# Side-chain replacements in a nanobody designed against a bacterial (R)-specific enoyl-CoA hydratase

The starting design was a nanobody (VHH) that sat on strands and adjoining loops of the target, a bacterial (R)-specific enoyl-CoA hydratase. All structures and outcomes described here were computed, and none was tested experimentally.

Target sequence: MPFQNILGKSIDELSVGERAYFAKTISETDICQFASVTCDFNPAHVNEAYASNTFFKQRIAHGMLTVSLVSNVLGTQLPGPGTIFVSESVQFLAPVFIQDTIEVVVEVVELDREKNRMKFKAWGVNQNEVKVLTAEGVVMPPKKRRP

Starting design: QVQLVESGGGLVQAGDSLRLSCAASGRTLRRRNIGWFRQALGKEREFVAVIRNIGDKTYYTDSVKGRFTISRDNAKNTVYLQMNSLKPEDTAVYYCARVYIILKEGGEFEFDMEYWGQGTQVTVSS

Here is the predicted structure of the unmutated complex.
């Protein structure tokens, strides 16, 4: 089986309370690329003249762009490659502006070995330690084959 | 992960001073909002002071303003709470925590606590 050495943690390798982290600065390019790939051209994200007359007074990142950073952690770190989303719910708590640095954290909350399910919680904070989102959900960790 | 350890508590007389320390091992407290909270016997935990990562801006509950000072020493990876003019009402277990800001309507905000320490007892006798 090719690529076995890049698989993430199986459910037997995970622990409740385990965490992983990722941080990035959200650029104008990131927002434009996300808009292009999703076709979400809501002017609040891409039209500065429009956005300057909103409550936020400037463009904001798509909420879903910020949520995608949680997917990054789940799929590349904890559990890592081979992980499949089952469900996720998100609350958005504050806007994300161009040049904000967002750190997301994912924590293992519960492990169901019978169903191969990992319940997680996650949150994102900006450079001022303001929470911008919270999330919770369920994923299926990769299964590892015996050599 | 941040493991926070409080120290510096003890038994003192009204009017005395104490300095509490909140130290982290393994990870830096720099660029983090750190807060002190306290819980008196039979009461709910209450906010005492927060030091923010932005310009080390500080916030205090009204009952301690002018008496308590929160400060940060990044070289020692430690946050301090200098408590002067202690009163019996200050008797409590004091905890430090990493705090996040939750924005509220009308420009208000709350402190959301993460990563609690074990606490340090402060007892102020009259």
């Amino acid at each position: 089986m090719p690529f076995q050495n890049i698989l993430g943690k199986s459910i037997d390798e995970l622990s409740v309370g385990e965490r992983a982290y990722f941080a990035k600065t959200i650029s104008e390019t990131d927002i434009c690329q996300f808009a292009s790939v999703t076709c979400d051209f809501n002017p609040a994200h891409v039209n500065e003249a429009y956005a300057s007359n909103t409550f936020f007074k400037q463009r904001i990142a798509h909420g879903m762009l910020t949520v995608s950073l949680v997917s990054n952690v789940l799929g590349t770190q904890l559990p890592g490659p081979g992980t499949i989303f089952v469900s996720e719910s998100v609350q958005f708590l504050a806007p994300v502006f161009i040049q904000d640095t967002i750190e997301v954290v994912v924590e293992v909350v519960e492990l169901d070995r019978e169903k191969n399910r990992m319940k997680f919680k996650a949150w994102g904070v900006n450079q001022n330690e303001v929470k911008v989102l919270t999330a919770e959900g369920v994923v299926m960790p990769p299964k590892k084959r015996r050599p | 992960q941040v493991q926070l350890v409080e120290s510096g508590g003890g038994l003192v007389q009204a009017g005395d001073s104490l300095r509490l320390s909140c130290a982290a091992s393994g990870r830096t407290l720099r660029r983090r909002n750190i807060g002190w909270f306290r819980q008196a016997l039979g009461k709910e935990r209450e906010f005492v002071a927060v030091i923010r990562n932005i310009g080390d801006k500080t916030y205090y509950t009204d009952s301690v303003k002018g008496r308590f000072t929160i400060s940060r020493d990044n070289a020692k990876n430690t946050v301090y709470l200098q408590m002067n003019s202690l009163k019996p009402e200050d008797t409590a277990v004091y905890y430090c925590a990493r705090v996040y800001i939750i924005l509220k309507e009308g420009g208000e905000f709350e402190f959301d606590m993460e990563y609690w320490g074990q606490g340090t007892q402060v007892t102020v006798s009259s």

Residues are numbered sequentially along each chain, without an antibody numbering scheme. CDR3 made most of the contacts, pairing its backbone with target E129 and K131 and reaching across W123 to R19 and Y21. CDR1 and CDR2 met the target loop spanning Q127 to E129. Each variant was made from, and compared with, the best design so far, called the reference. Replacements always refer to the binder.

(1) V99→I + Y115→I. In CDR3, V99 had grazed target E129, while Y115 had packed on target R19 and hydrogen-bonded to R19 and Y21. The pair was predicted to weaken binding relative to the reference. No reliable pose emerged. Isoleucine lacks tyrosine's hydroxyl and flat ring, which may explain the loss.

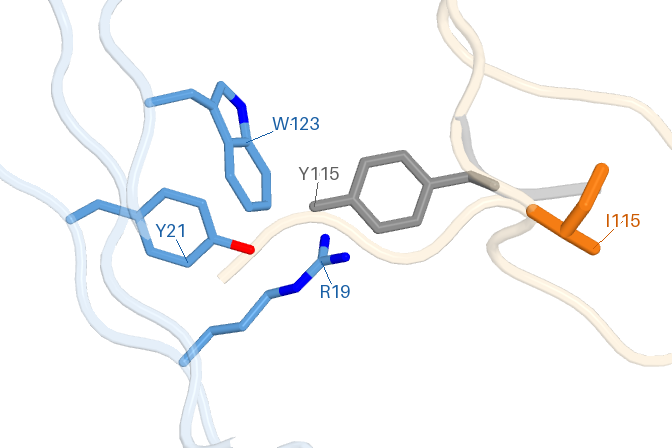
Y115→I near target R19, Y21 and W123, with the old side chain gray, the new one orange and target residues blue. The close-ups each come from a single predicted structure, whose polar contacts are dashed; the text counts only contacts that most of the models share.

(2) R27→L + R98→N. R27 in CDR1 had brushed target Y21, and R98 in CDR3 had formed salt bridges with target E103 and E129. Predicted binding trailed far behind that of the reference. The variant could not be placed with confidence, plausibly because short, neutral asparagine cannot bridge two carboxylates.

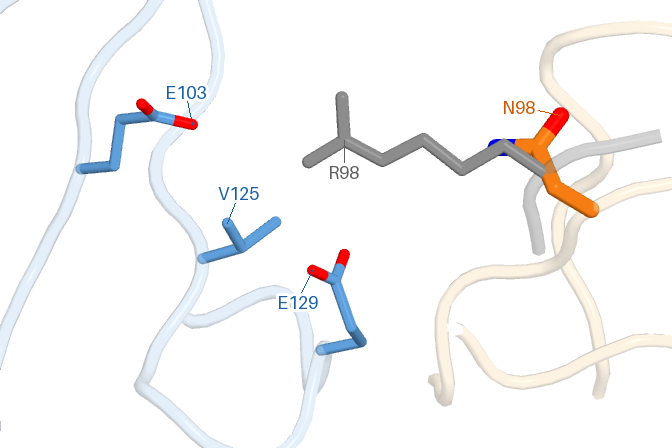
R98→N beside target E103, V125 and E129.

(3) R32→L + I101→V. R32 in CDR1 had also formed salt bridges with target E103 and E129. I101 in CDR3 had made backbone hydrogen bonds with target E129 and K131 and packed on E129 and V130. The combination was a predicted improvement and became the reference. L32 only skimmed E129, V101 kept the backbone bonds and V130 packing, and binder N53 gained packing on target N128. Valine, like isoleucine, suits an extended strand, and R32 may have been redundant with R98, but these contacts do not fully explain the gain.

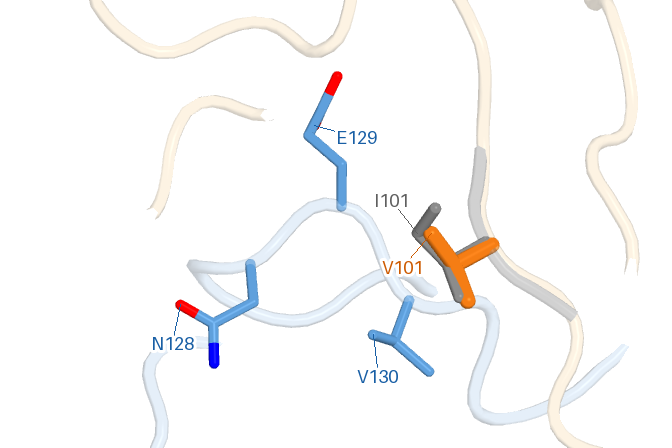
I101→V with target N128, E129 and V130.

(4) I54→V + D112→E. I54 in CDR2 had packed on target N128, and D112 in CDR3 had formed a salt bridge with target K131. These replacements were predicted to strengthen binding and were carried forward. Both interactions persisted. The longer glutamate might reach the lysine more comfortably, although the contacts showed no clear cause.

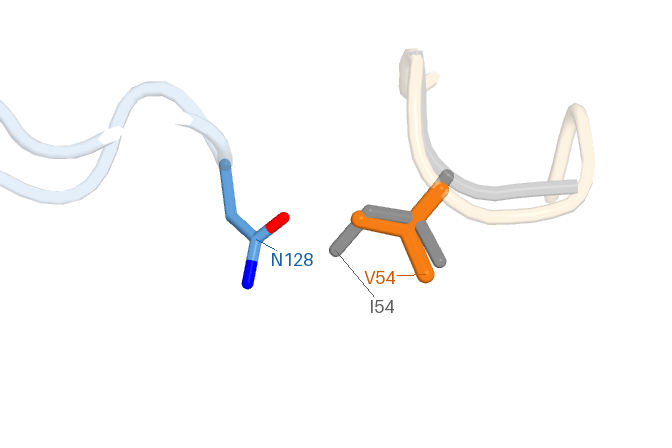
I54→V next to target N128.

(5) V101→D + E114→M. V101 had paired with the target backbone and rested on V130; E114 in CDR3 had formed a salt bridge with target R19 and packed on W123. Modelled binding fell far short of the reference, and the pose was uncertain. Aspartate is a poor strand former and would put charge near target E129, while methionine cannot pair ionically with R19. Either could have been responsible.

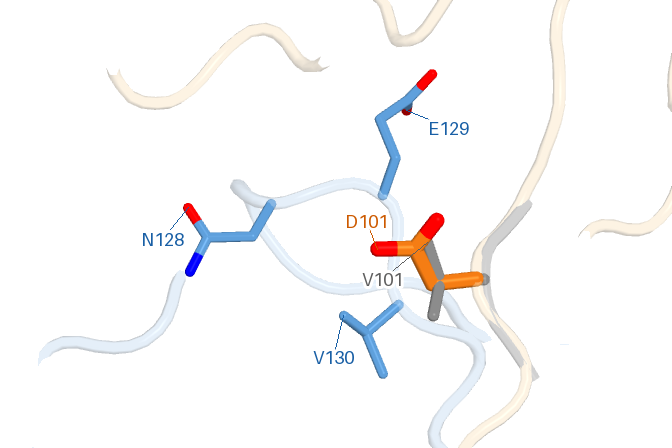
V101→D with target N128, E129 and V130.

(6) R31→E + Y100→V. R31 in CDR1 had lightly touched target Q127 and E129. Y100 in CDR3 had hydrogen-bonded to target W123 and packed on W123, V125, E129 and K131. The computed result was a major setback. E31 grazed E129, and V100 retained only V125 and K131. Binder R98 also lost its bridge to target E103, and binder E114 and Y115 lost their packing on W123 and R19. The large ring may have seated the surrounding loop, though new negative charge near E129 could also have hurt.

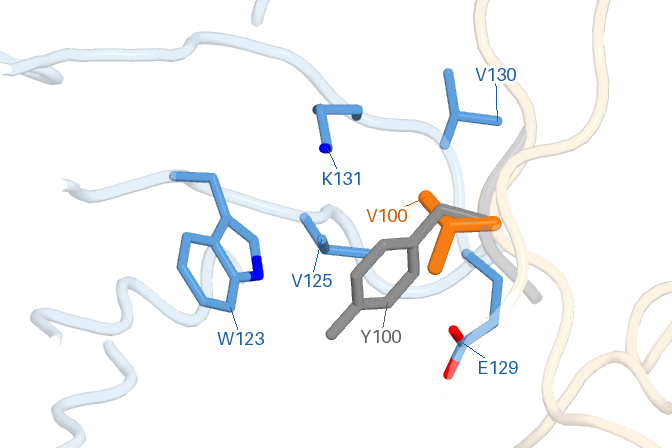
Y100→V among target W123, V125, E129, V130 and K131.

(7) L103→G + Y115→D. L103 in CDR3 had packed on target V130, and Y115 had engaged target R19 and Y21. The changes were predicted to weaken binding greatly. G103 made no lasting contact, D115 formed a salt bridge with R19, and binder E112 gained packing on target K131. The new charge pair apparently could not offset the lost packing and hydrogen bonds.

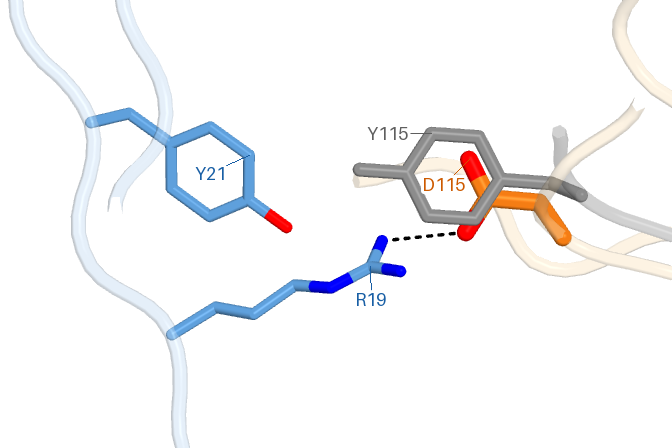
Y115→D facing target R19 and Y21.

(8) V54→N + L103→F. V54 and L103 had packed on target N128 and V130, respectively. Predicted binding was far below that of the reference. With no dependable pose, the cause was unclear; asparagine may have packed poorly, or the rigid ring may have fitted badly beside V130.

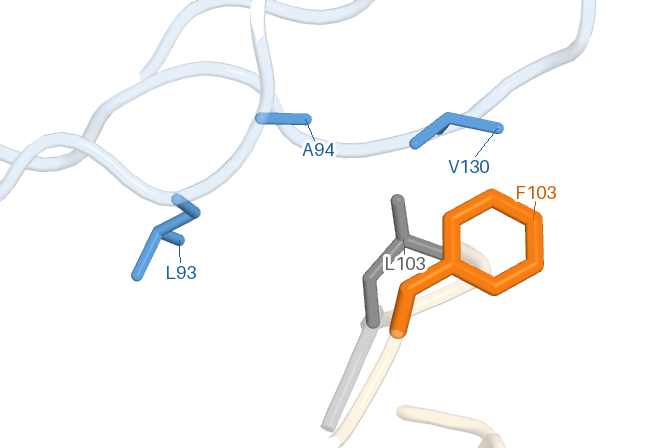
L103→F near target L93, A94 and V130.

(9) R98→N + V99→I + I102→L. In CDR3, R98 had bridged target E103 and E129, V99 had grazed E129, and I102 had packed on target K131. The set was a large predicted setback and yielded no trustworthy pose. Two replacements were conservative, making the lost arginine the likeliest cause.

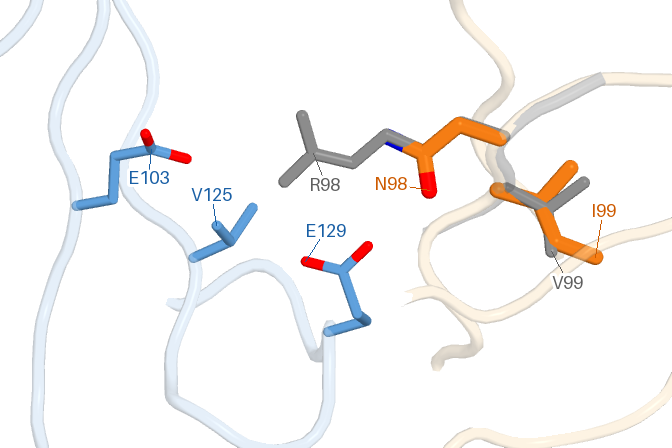
R98→N + V99→I laid onto the reference pose, with target E103, V125 and E129.

(10) N53→Y + Y115→M. N53 in CDR2 had hydrogen-bonded to the backbone of target Q127 and packed on N128; Y115 had held target R19 and Y21. This pair was expected to bind much more weakly than the reference. Neither new residue kept a stable contact. Binder R27 also lost a salt bridge it had made with target E103 in the reference, and binder R52 lost its hydrogen bond to the target N128 backbone. Removing polar anchors at both ends of the site probably loosened the whole interface.

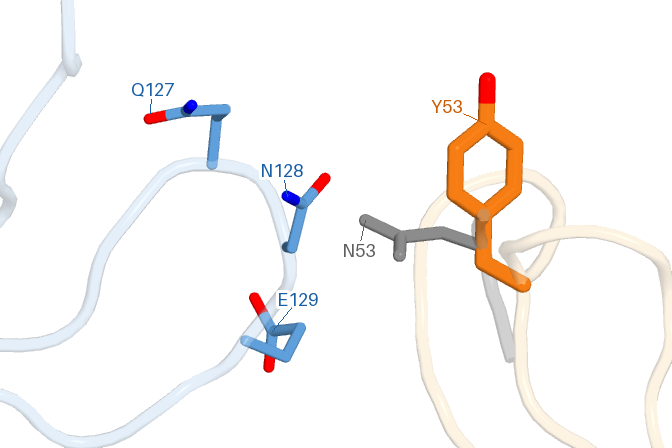
N53→Y beside target Q127, N128 and E129.

(11) R98→Y + Y115→R. R98 had paired with target E103 and E129, and Y115 with target R19 and Y21. Computed binding lagged far behind the reference, with no settled pose. The exchange removed a cation from an acidic patch and put one near R19, both probably unfavorable.

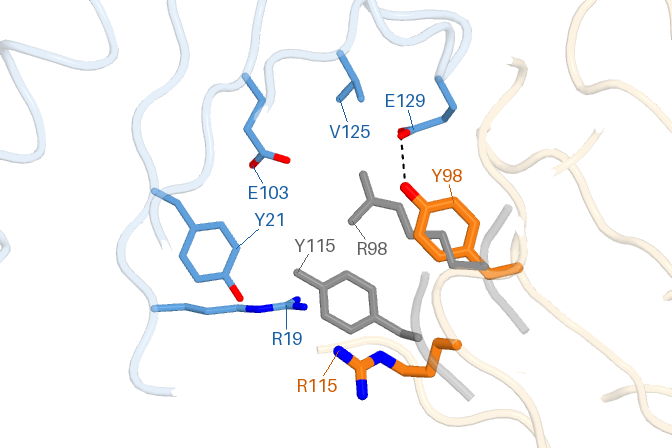
R98→Y + Y115→R with target R19, Y21, E103, V125 and E129.

(12) Y100→R + L103→Y + E114→G. Y100 had covered the target patch around W123 and V125, L103 had rested on V130, and E114 had contacted R19 and W123. The prediction was a severe setback, without a credible pose. Three contacts changed at once, so the cost could not be apportioned, though arginine may have been repelled by target K131.

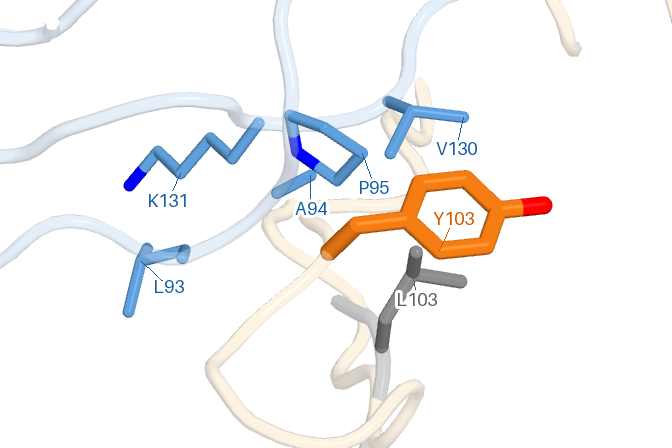
L103→Y laid onto the reference pose, with target L93, A94, P95, V130 and K131.

(13) R98→G + Y100→F. R98 had bridged the two target glutamates, and Y100 had packed on and hydrogen-bonded to target W123. The replacements were predicted to reduce binding sharply. The binder's placement was unresolved. Phenylalanine keeps the ring without the hydroxyl, but the simultaneous loss of arginine left the hydroxyl's value unknown.

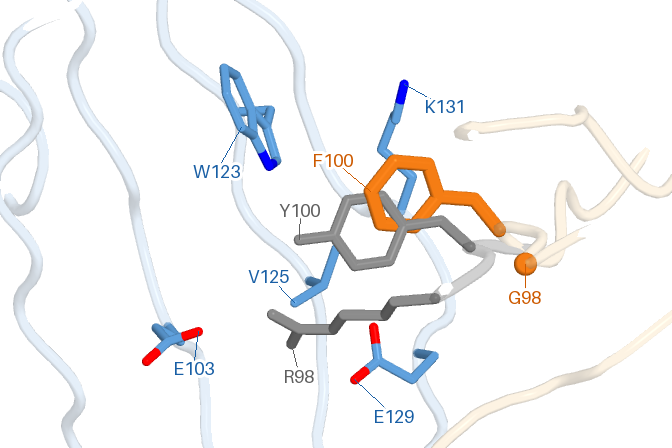
Y100→F + R98→G with target E103, W123, V125, E129 and K131.

(14) Y100→K + Y115→W. These tyrosines had engaged the target's W123 patch and its R19 and Y21, respectively. Modelled binding was much poorer than that of the reference, and no convincing pose was found. Lysine would bring like charge toward target K131, and tryptophan is bulkier than tyrosine and lacks its hydroxyl; both may have mattered.

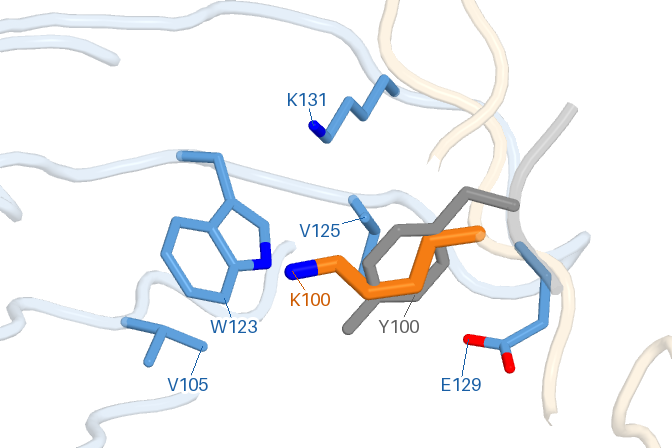
Y100→K laid onto the reference pose, with target V105, W123, V125, E129 and K131.

(15) N33→S + Y100→H. N33 in CDR1 had packed on target E129, and Y100 had spanned target W123, V125 and K131. This was a substantial computed setback, with an indeterminate pose. Both new side chains are smaller and may have left the interface underfilled.

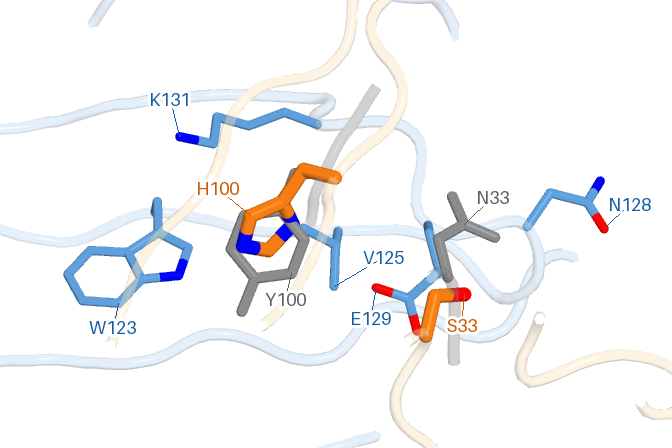
Y100→H + N33→S with target W123, V125, N128, E129 and K131.

(16) R98→N + Y115→W. R98 had bound target E103 and E129, and Y115 had contacted target R19 and Y21. The combination was predicted to weaken binding markedly. Again no pose was reliable, consistent with a need for the arginine's charge, the tyrosine's shape and hydroxyl, or both.

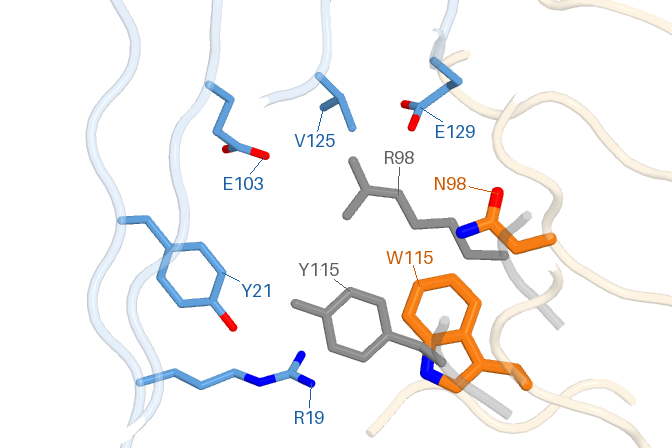
R98→N + Y115→W with target R19, Y21, E103, V125 and E129.

(17) L103→E + E108→R + E114→D. In CDR3, L103 had packed on target V130, E108 had made no persistent contact, and E114 had bridged to target R19 and packed on W123. Predicted binding surpassed that of the reference, and the variant took its place. Binder E103 still packed on V130, perhaps through its aliphatic stem, and R108 stayed clear of the target. D114 kept the salt bridge but not the W123 packing. No new contact accounted for the gain.

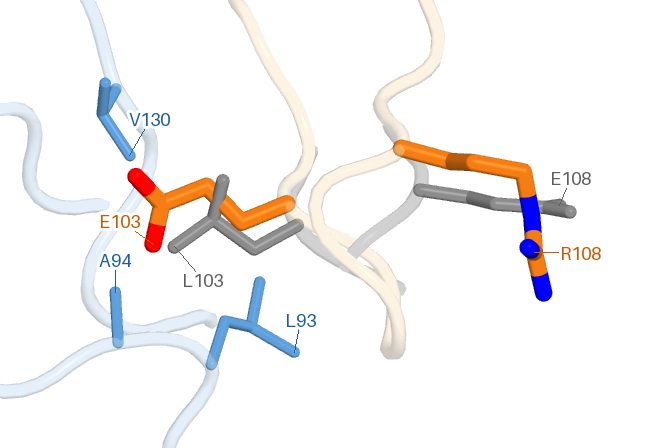
L103→E + E108→R, shown with target L93, A94 and V130.

(18) N33→S + R52→G + R98→Y. N33 had packed on target E129, R52 in CDR2 had hydrogen-bonded to the target N128 backbone, and R98 had bridged target E103 and E129. The outcome was a large predicted setback, with no well-defined pose. Losing both arginines probably released the binder from this acidic region.

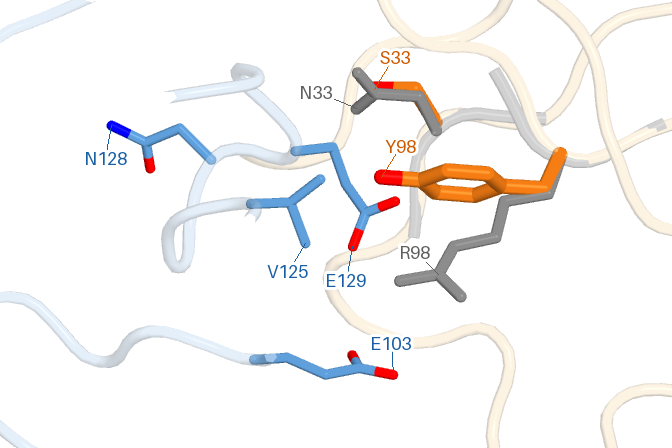
R98→Y + N33→S laid onto the reference pose, with target E103, V125, N128 and E129.

The best design was variant 17, carrying R32→L + I54→V + I101→V + L103→E + E108→R + D112→E + E114→D. It was predicted to bind far better than the starting design, with moderate confidence in its interface.

Final design: QVQLVESGGGLVQAGDSLRLSCAASGRTLRRLNIGWFRQALGKEREFVAVIRNVGDKTYYTDSVKGRFTISRDNAKNTVYLQMNSLKPEDTAVYYCARVYVIEKEGGRFEFEMDYWGQGTQVTVSS

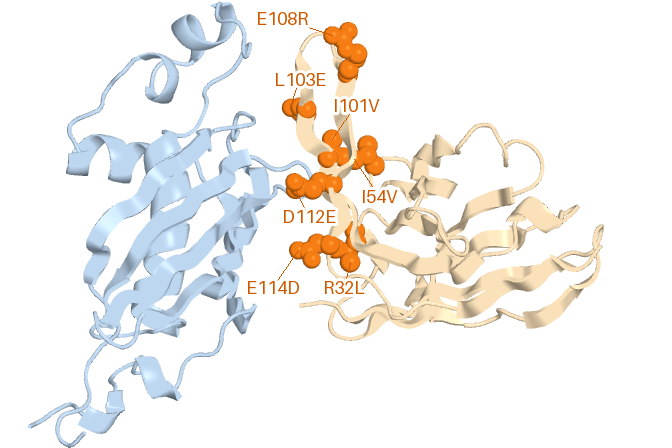
The final complex, with the target pale blue, the binder pale orange and side chains that differ from the start as orange spheres.

Because replacements were always made together, the preferences at individual positions are inferences. The predictions favored arginine at binder position 98 against target E103 and E129, tyrosine at 100 over target W123, V125 and K131, and tyrosine at 115 against target R19. Every variant that altered one of these three fared worse. They also favored a β-branched hydrophobic residue at 101, pairing its backbone with target E129 and K131, and acidic residues at 112 and 114, opposite target K131 and R19.

At the edges, the preferred designs held the target's Q127–N128 loop with R52, N53 and a small aliphatic residue at 54. They kept N33 on target E129 and a flexible side chain, leucine or glutamate, at 103 on target V130. The salt bridges of binder R32 were dispensable. The predictions argued against removing the charge at 98 or 114, placing cations at 100 or 115, aspartate at 101, and glycine or an aromatic ring at 103.